Editing a minibinder against a bacterial four-helix bundle protein

The target is a four-helix bundle protein from bacteria. Its site is a long, mostly helical surface, against which a 78-residue minibinder lays two helices. All structures and binding effects here are computed, and none has been tested experimentally.

Target sequence: MDMVVQIYQLSTAFPNSEIYRLTSQITRAASSVPANIAEGHARGTTKIDFAHFLAIAKGSLMETETFLMLAVRLNNLTPEQANPTLSLITEISKMLTSLRYRILNN

Starting binder sequence: MKTKKENKEEQFKDLLKANKAAKKALKKAYKSSDDPEEAALLLKLFKALNKLFFKIFGGSPDDDDDFIKDFIKEFKDD

Predicted starting complex, target first:
């Protein structure tokens, strides 16, 4: 079951405007991660350009993390529902950092 | 006039397109890398981004045919 649907389904009631806004923010931030990776590669210029867009992608990933943590604090997700995704975000963040460092130093 | 459901479906299709483009970009970077440690990171990132997408968005619509075929074919050809 996906987290965007889980947040929506766990919304208890009104006002739903905050839940809708939070779901939209998670969707927007999470979709920016792959979009920036694609943009960095599609420009096809230098390794510096690719590394730059990897840093932007990491920023979007951290934004996604922030909104997921907020969803837990607002009881829209349980910690059990969110923790596997938060752990994966941490792993990807480390991979992006390591990859960017490697590109810029080699 | 578009409903809320139709707007969400369009947003989801755009997300799938962006995710597919990112996977293509990572694979191209992997194939062009002459640095084994960079290549290993690119592969790990590719796998992890696929996993993240499924956890956030619930995976593709039925949906394993394009997603799995691309994954298997791209790595089998390496």

Each mutant is compared with the parent sequence, meaning the best design so far.

The first mutant is A21V+L45M, and the verdict is a predicted loss. In the binder's first helix, Ala21 only grazes target Ala38, and valine finds no lasting partner. In the second helix, methionine at 45 meets target Met95 and Leu96 just as leucine does. These contacts do not explain the loss, and neither edit is kept.

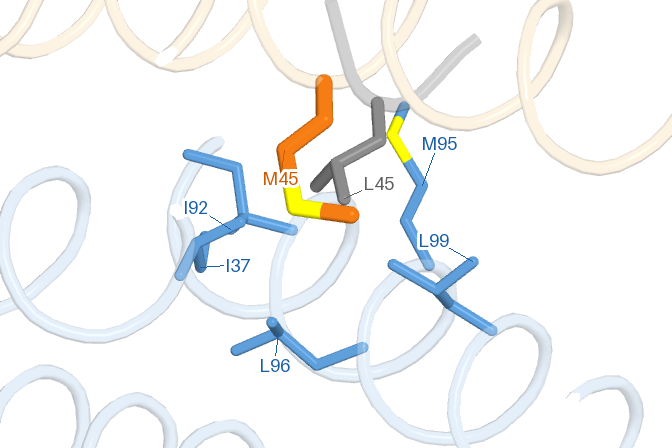
L45M beside target Met95 and Leu96, with the old side chain gray, the new one orange and target residues blue. Here and below, any dashes link polar atoms that lie close in one sampled model; the text follows the consensus of the predictions, so the two can differ.

For A22G, the predicted outcome is a gain of affinity. Binder Ala22, in the first helix, rests against target Pro34 and Ile37, whereas glycine only skims them and Ala38. Elsewhere, binder Lys8 picks up target Tyr20, and binder Ile56 loses a backbone hydrogen bond to target Val4. Removing the methyl group may let the helix settle more comfortably. This mutant becomes the parent sequence.

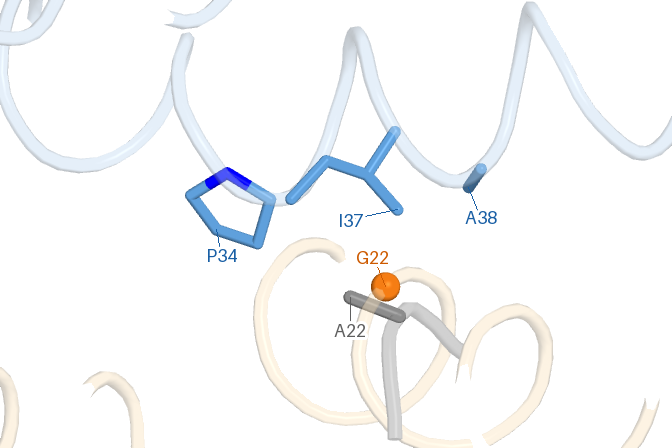
A22G beside target Pro34, Ile37 and Ala38.

When it comes to L41D, binding is predicted to get worse. Binder Leu41, in the second helix, lies against target Ser98 and Leu99. Aspartate trades that packing for a salt bridge to target Arg102, while binder Asp35 loses its own bridge to that arginine and two first-helix contacts disappear. The new charge seems to compete for a partner already in use.

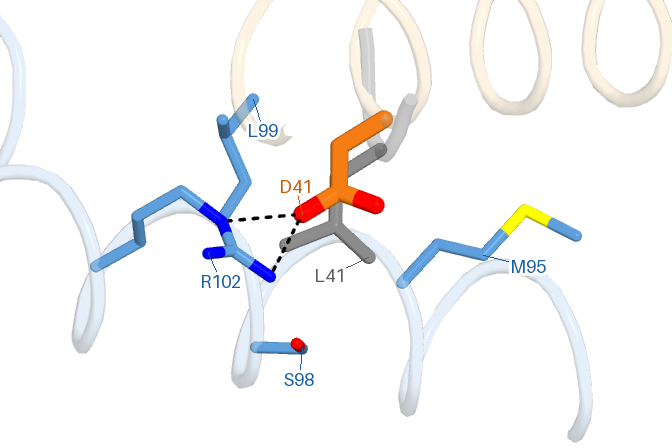
L41D near target Ser98, Leu99 and Arg102.

On A18I+L45E, the verdict is a large predicted loss. In the parent sequence, binder Ala18 sits against target Ala35, and binder Leu45 against target Met95 and Leu96. The mutant cannot be placed reliably on the target. Isoleucine may crowd a close fit, or glutamate may bury a charge among nonpolar groups, but the two effects cannot be separated.

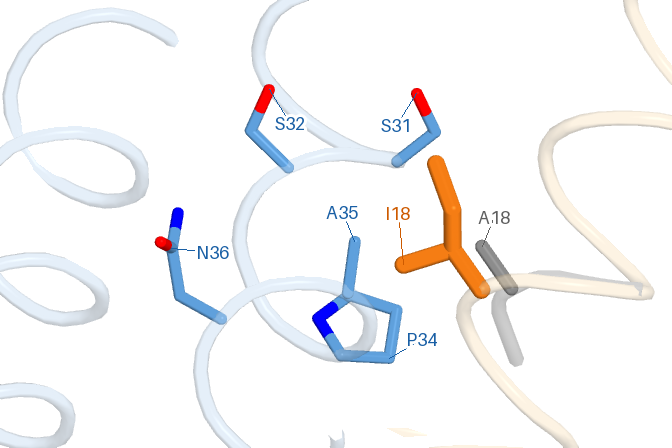
A18I near target Ser31 and Ala35, with the mutant laid onto the parent's pose.

For Q11D+L15F, the prediction is a gain of affinity. Both positions lie in the binder's first helix. Where Gln11 simply touches target Ser24, aspartate hydrogen-bonds to it, contacts target Thr27 and forms a salt bridge with target Arg28. Phenylalanine at 15 keeps leucine's contact with target Ser31. Binder Glu38 also gains target Ile103, and binder Phe53 gains target Ala30 and Pro34, although binder Leu45 leaves target Met95. The new polar pairing is a plausible cause, but neither edit is tested alone. Both join A22G in the parent sequence.

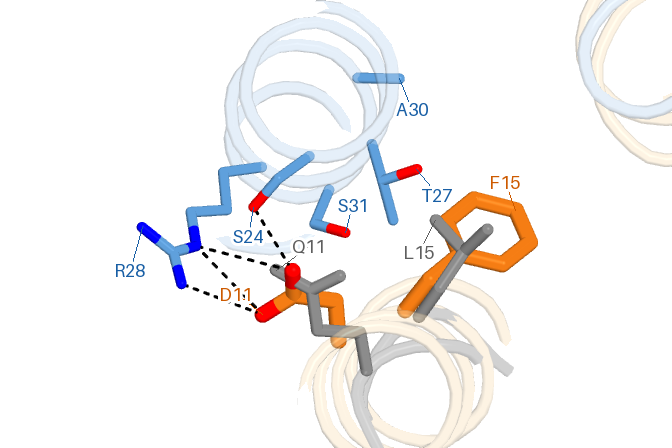
Q11D+L15F beside target Ser24, Thr27, Arg28 and Ser31.

With A29L+L41H, modelled binding gets much worse. Binder Ala29, in the first helix, touches target Phe50, and leucine adds target His41. Histidine at binder position 41 keeps target Leu99 but exchanges Ser98 for Met95, hydrogen-bonding to its backbone. The bridge from binder Asp11 to target Arg28 is lost, as are contacts with target Arg102 and Asn106, which suggests that the new side chains disturb the seating of the whole binder.

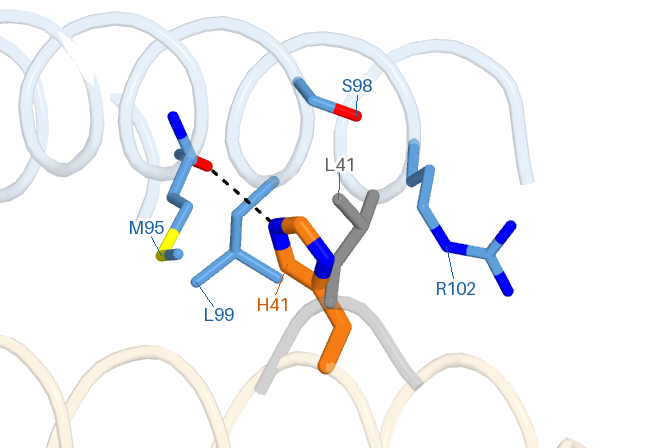
L41H near target Met95, Ser98 and Leu99.

The verdict on E37D+E38I is a large predicted loss. Early in the binder's second helix, aspartate at 37 retains glutamate's packing and salt bridge with target Arg102. Isoleucine at 38 keeps target Ile103 and also touches that arginine, while binder Asp35 loses its bridge to it. Shortening one acid and removing another may upset the charge arrangement here, though the contacts change little for so large a drop.

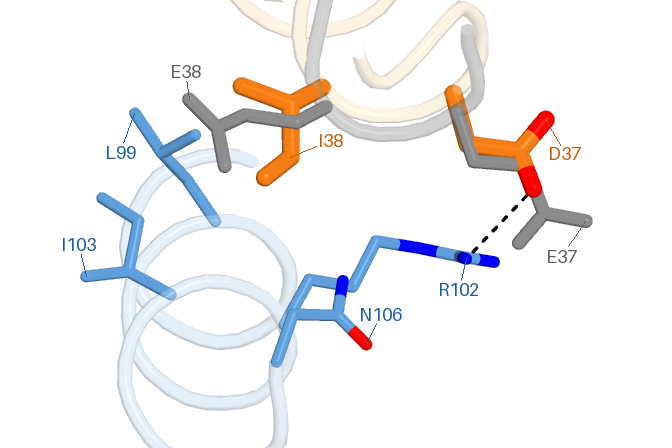
E37D+E38I beside target Arg102, Ile103 and Asn106.

For D35W, the predicted outcome is a large loss of affinity. From the loop between the two binder helices, Asp35 makes a salt bridge to target Arg102 and a hydrogen bond to target Asn106. With tryptophan, no dependable bound arrangement emerges. A bulky, uncharged ring probably cannot replace a small acid in this polar network.

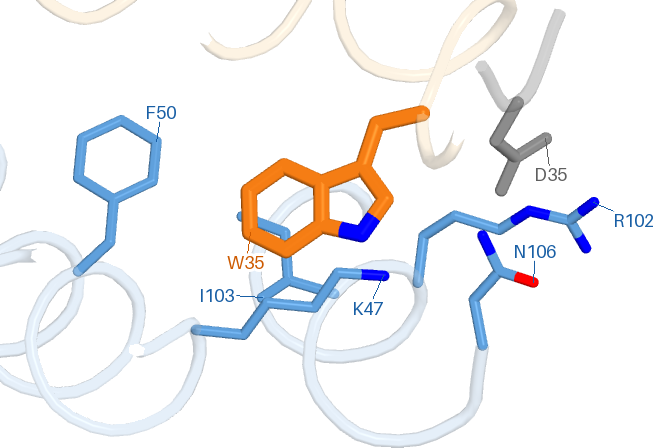
D35W near target Phe50, Arg102 and Asn106, with the mutant laid onto the parent's pose.

Now, when it comes to L41D+A48L, binding is expected to weaken. Binder Asp41 again gives up target Ser98 and Leu99 and bridges to Arg102, this time also touching Met95, and binder Asp35 again loses its bridge. Two turns along, leucine at 48 contacts target Glu91 and Ile92, where alanine contacts Ile92 and Met95. The result resembles that of L41D alone, so it says little about A48L.

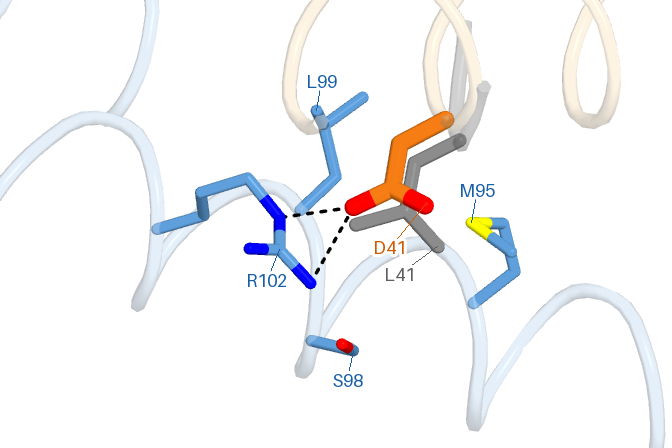
L41D beside target Met95, Leu99 and Arg102.

On K55R, the computed verdict is neutral. Binder Lys55, late in the second helix, leans on target Leu88. Arginine instead touches target Pro84, hydrogen-bonds to Thr85 and makes a backbone hydrogen bond with Met3, while binder Asp35 loses its bond to target Asn106. The exchanges appear to cancel, and the parent sequence stays.

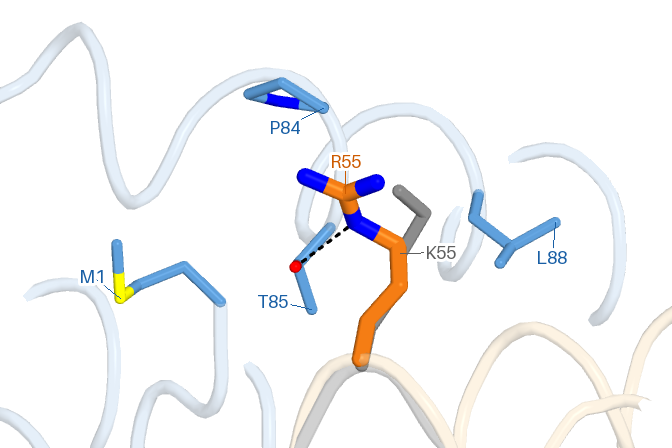
K55R near target Pro84, Thr85 and Leu88.

For K28R+L45P, the prediction is a large loss of affinity. Binder Lys28 normally lies against target His41, and binder Leu45 against target Leu96, but the mutant's placement is too uncertain to read contacts from. Proline is the likelier culprit, since it removes a backbone hydrogen bond within a helix, although the arginine is not tested separately.

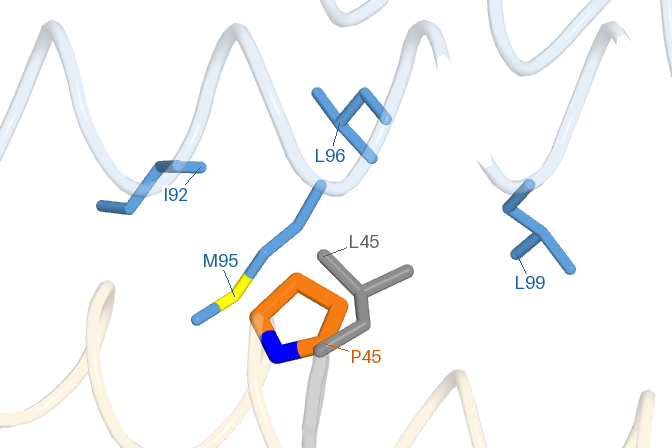
L45P near target Ile92, Met95 and Leu96.

With K55Q+I56M, predicted binding stays about where it was. Glutamine at 55 leaves target Leu88 for hydrogen bonds with Thr85 and the backbone of Val5. Methionine at 56 keeps target Thr85, adds Ile7 and Thr64, and shifts the backbone pairing from target Val4 to Val5 and Ile7. This end of the interface seems able to rearrange without net benefit, and neither edit is carried forward.

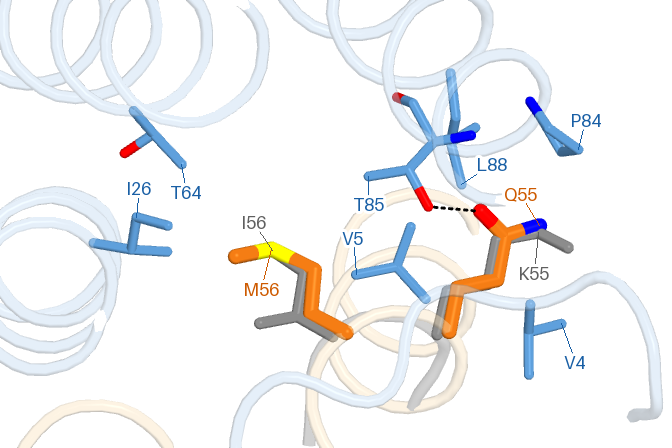
K55Q+I56M beside target Val4, Val5, Thr64 and Thr85.

The verdict on L41T is a large predicted loss. Threonine keeps target Leu99 and swaps Ser98 for Met95. A few contacts appear elsewhere, but binder Glu38, Leu52 and Phe53 lose target Ile103, Ile89 and Ala30, respectively. Threonine is short, branched near the backbone and less suited to a helix. Taken with aspartate and histidine, it suggests that this position prefers leucine's nonpolar shape to a polar side chain.

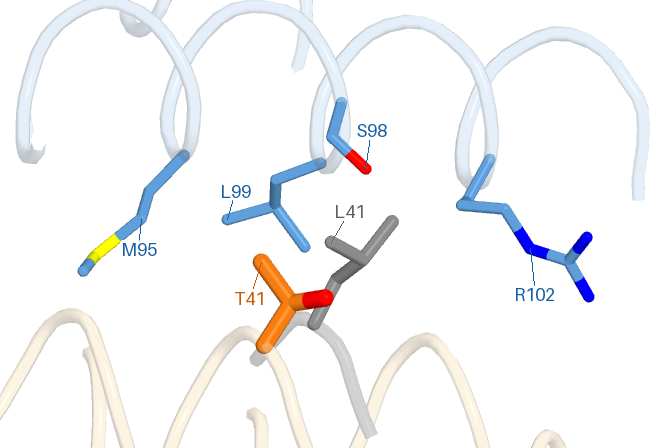
L41T near target Met95, Ser98 and Leu99.

For L52F, the predicted outcome is a loss of affinity. Binder Leu52, in the second helix, nestles among target Leu88, Ile89 and Ile92. Phenylalanine keeps the latter two and reaches target Ala30, Leu61 and Thr64, but binder Glu38, Phe53 and Lys55 lose contacts. The larger ring may gain its reach by displacing the helix.

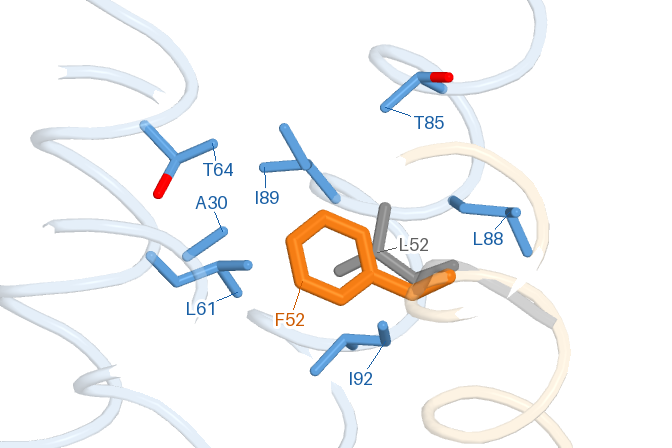
L52F among target Leu61, Thr64, Ile89 and Ile92.

When it comes to G58A, modelled binding is essentially unchanged. In the loop after the second helix, binder Gly58 brushes target Asp2, and alanine is just as loosely associated with target Val4 and Val5. Binder Glu38 loses target Ile103. The position seems peripheral, and glycine stays.

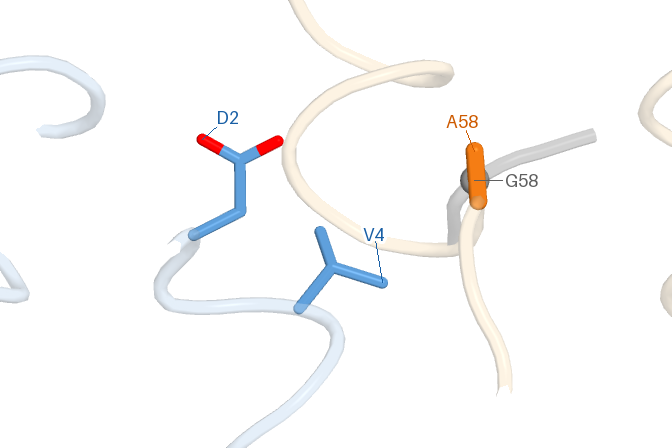
G58A near target Asp2 and Val4.

On F15Y, the predicted verdict is neutral. Tyrosine keeps phenylalanine's contact with target Ser31 and adds Ala30. Elsewhere the binder gains contacts with target Met95 and Tyr8 but loses others with Phe50, Ile89 and Ile103. The added hydroxyl appears to be tolerated without helping, so the edit is not kept.

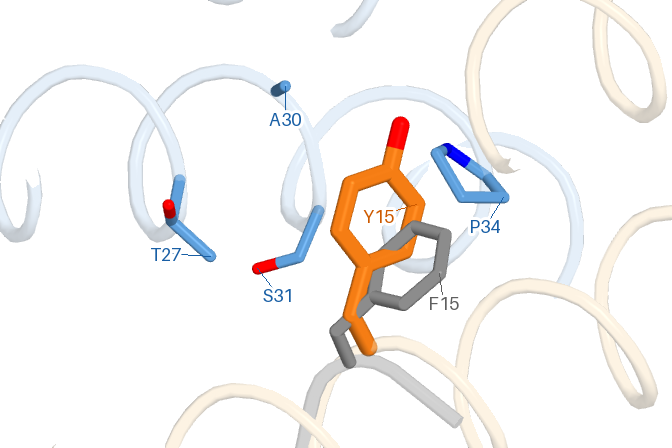
F15Y beside target Ala30 and Ser31.

The best design overall is Q11D+L15F+A22G. It is predicted to bind far better than the starting binder, and its interface is modelled with confidence.

Final binder sequence: MKTKKENKEEDFKDFLKANKAGKKALKKAYKSSDDPEEAALLLKLFKALNKLFFKIFGGSPDDDDDFIKDFIKEFKDD

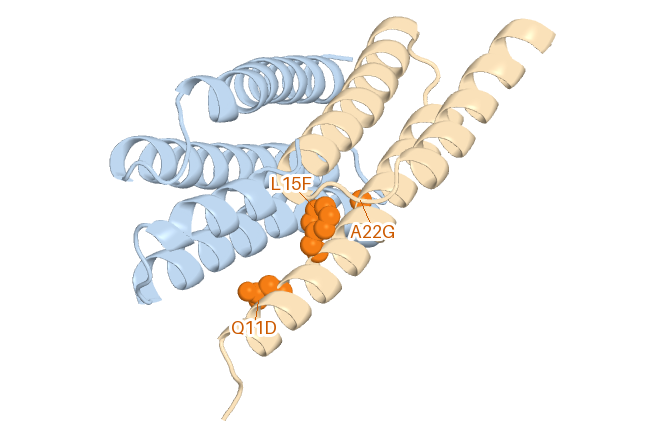
The final complex, with the target pale blue, the binder pale orange and the side chains that differ from the start as orange spheres.

The predictions favor a nonpolar core with acidic residues at its borders. On the binder's second helix, leucines at 41, 45, 49 and 52 cover the target strip formed by Leu88, Ile89, Ile92, Leu96 and Leu99, while binder Phe53 and Phe57 gather around target Ala30. On the first helix, glycine is preferred to alanine at 22, opposite target Pro34 and Ile37. Aspartate at 11, facing target Ser24 and Arg28, is favored in combination with an aromatic ring at 15. Binder Asp35 and Glu37 pair with target Arg102 and are best kept along with neighboring binder Glu38.

The things to avoid, on these predictions, are polar side chains at binder position 41 and bulky rings at 35 or 52. Charge or proline at 45 is also suspect, though that evidence comes from paired edits. Binder positions 55, 56 and 58 accept the changes tried, but extra contacts there bring no predicted gain in affinity.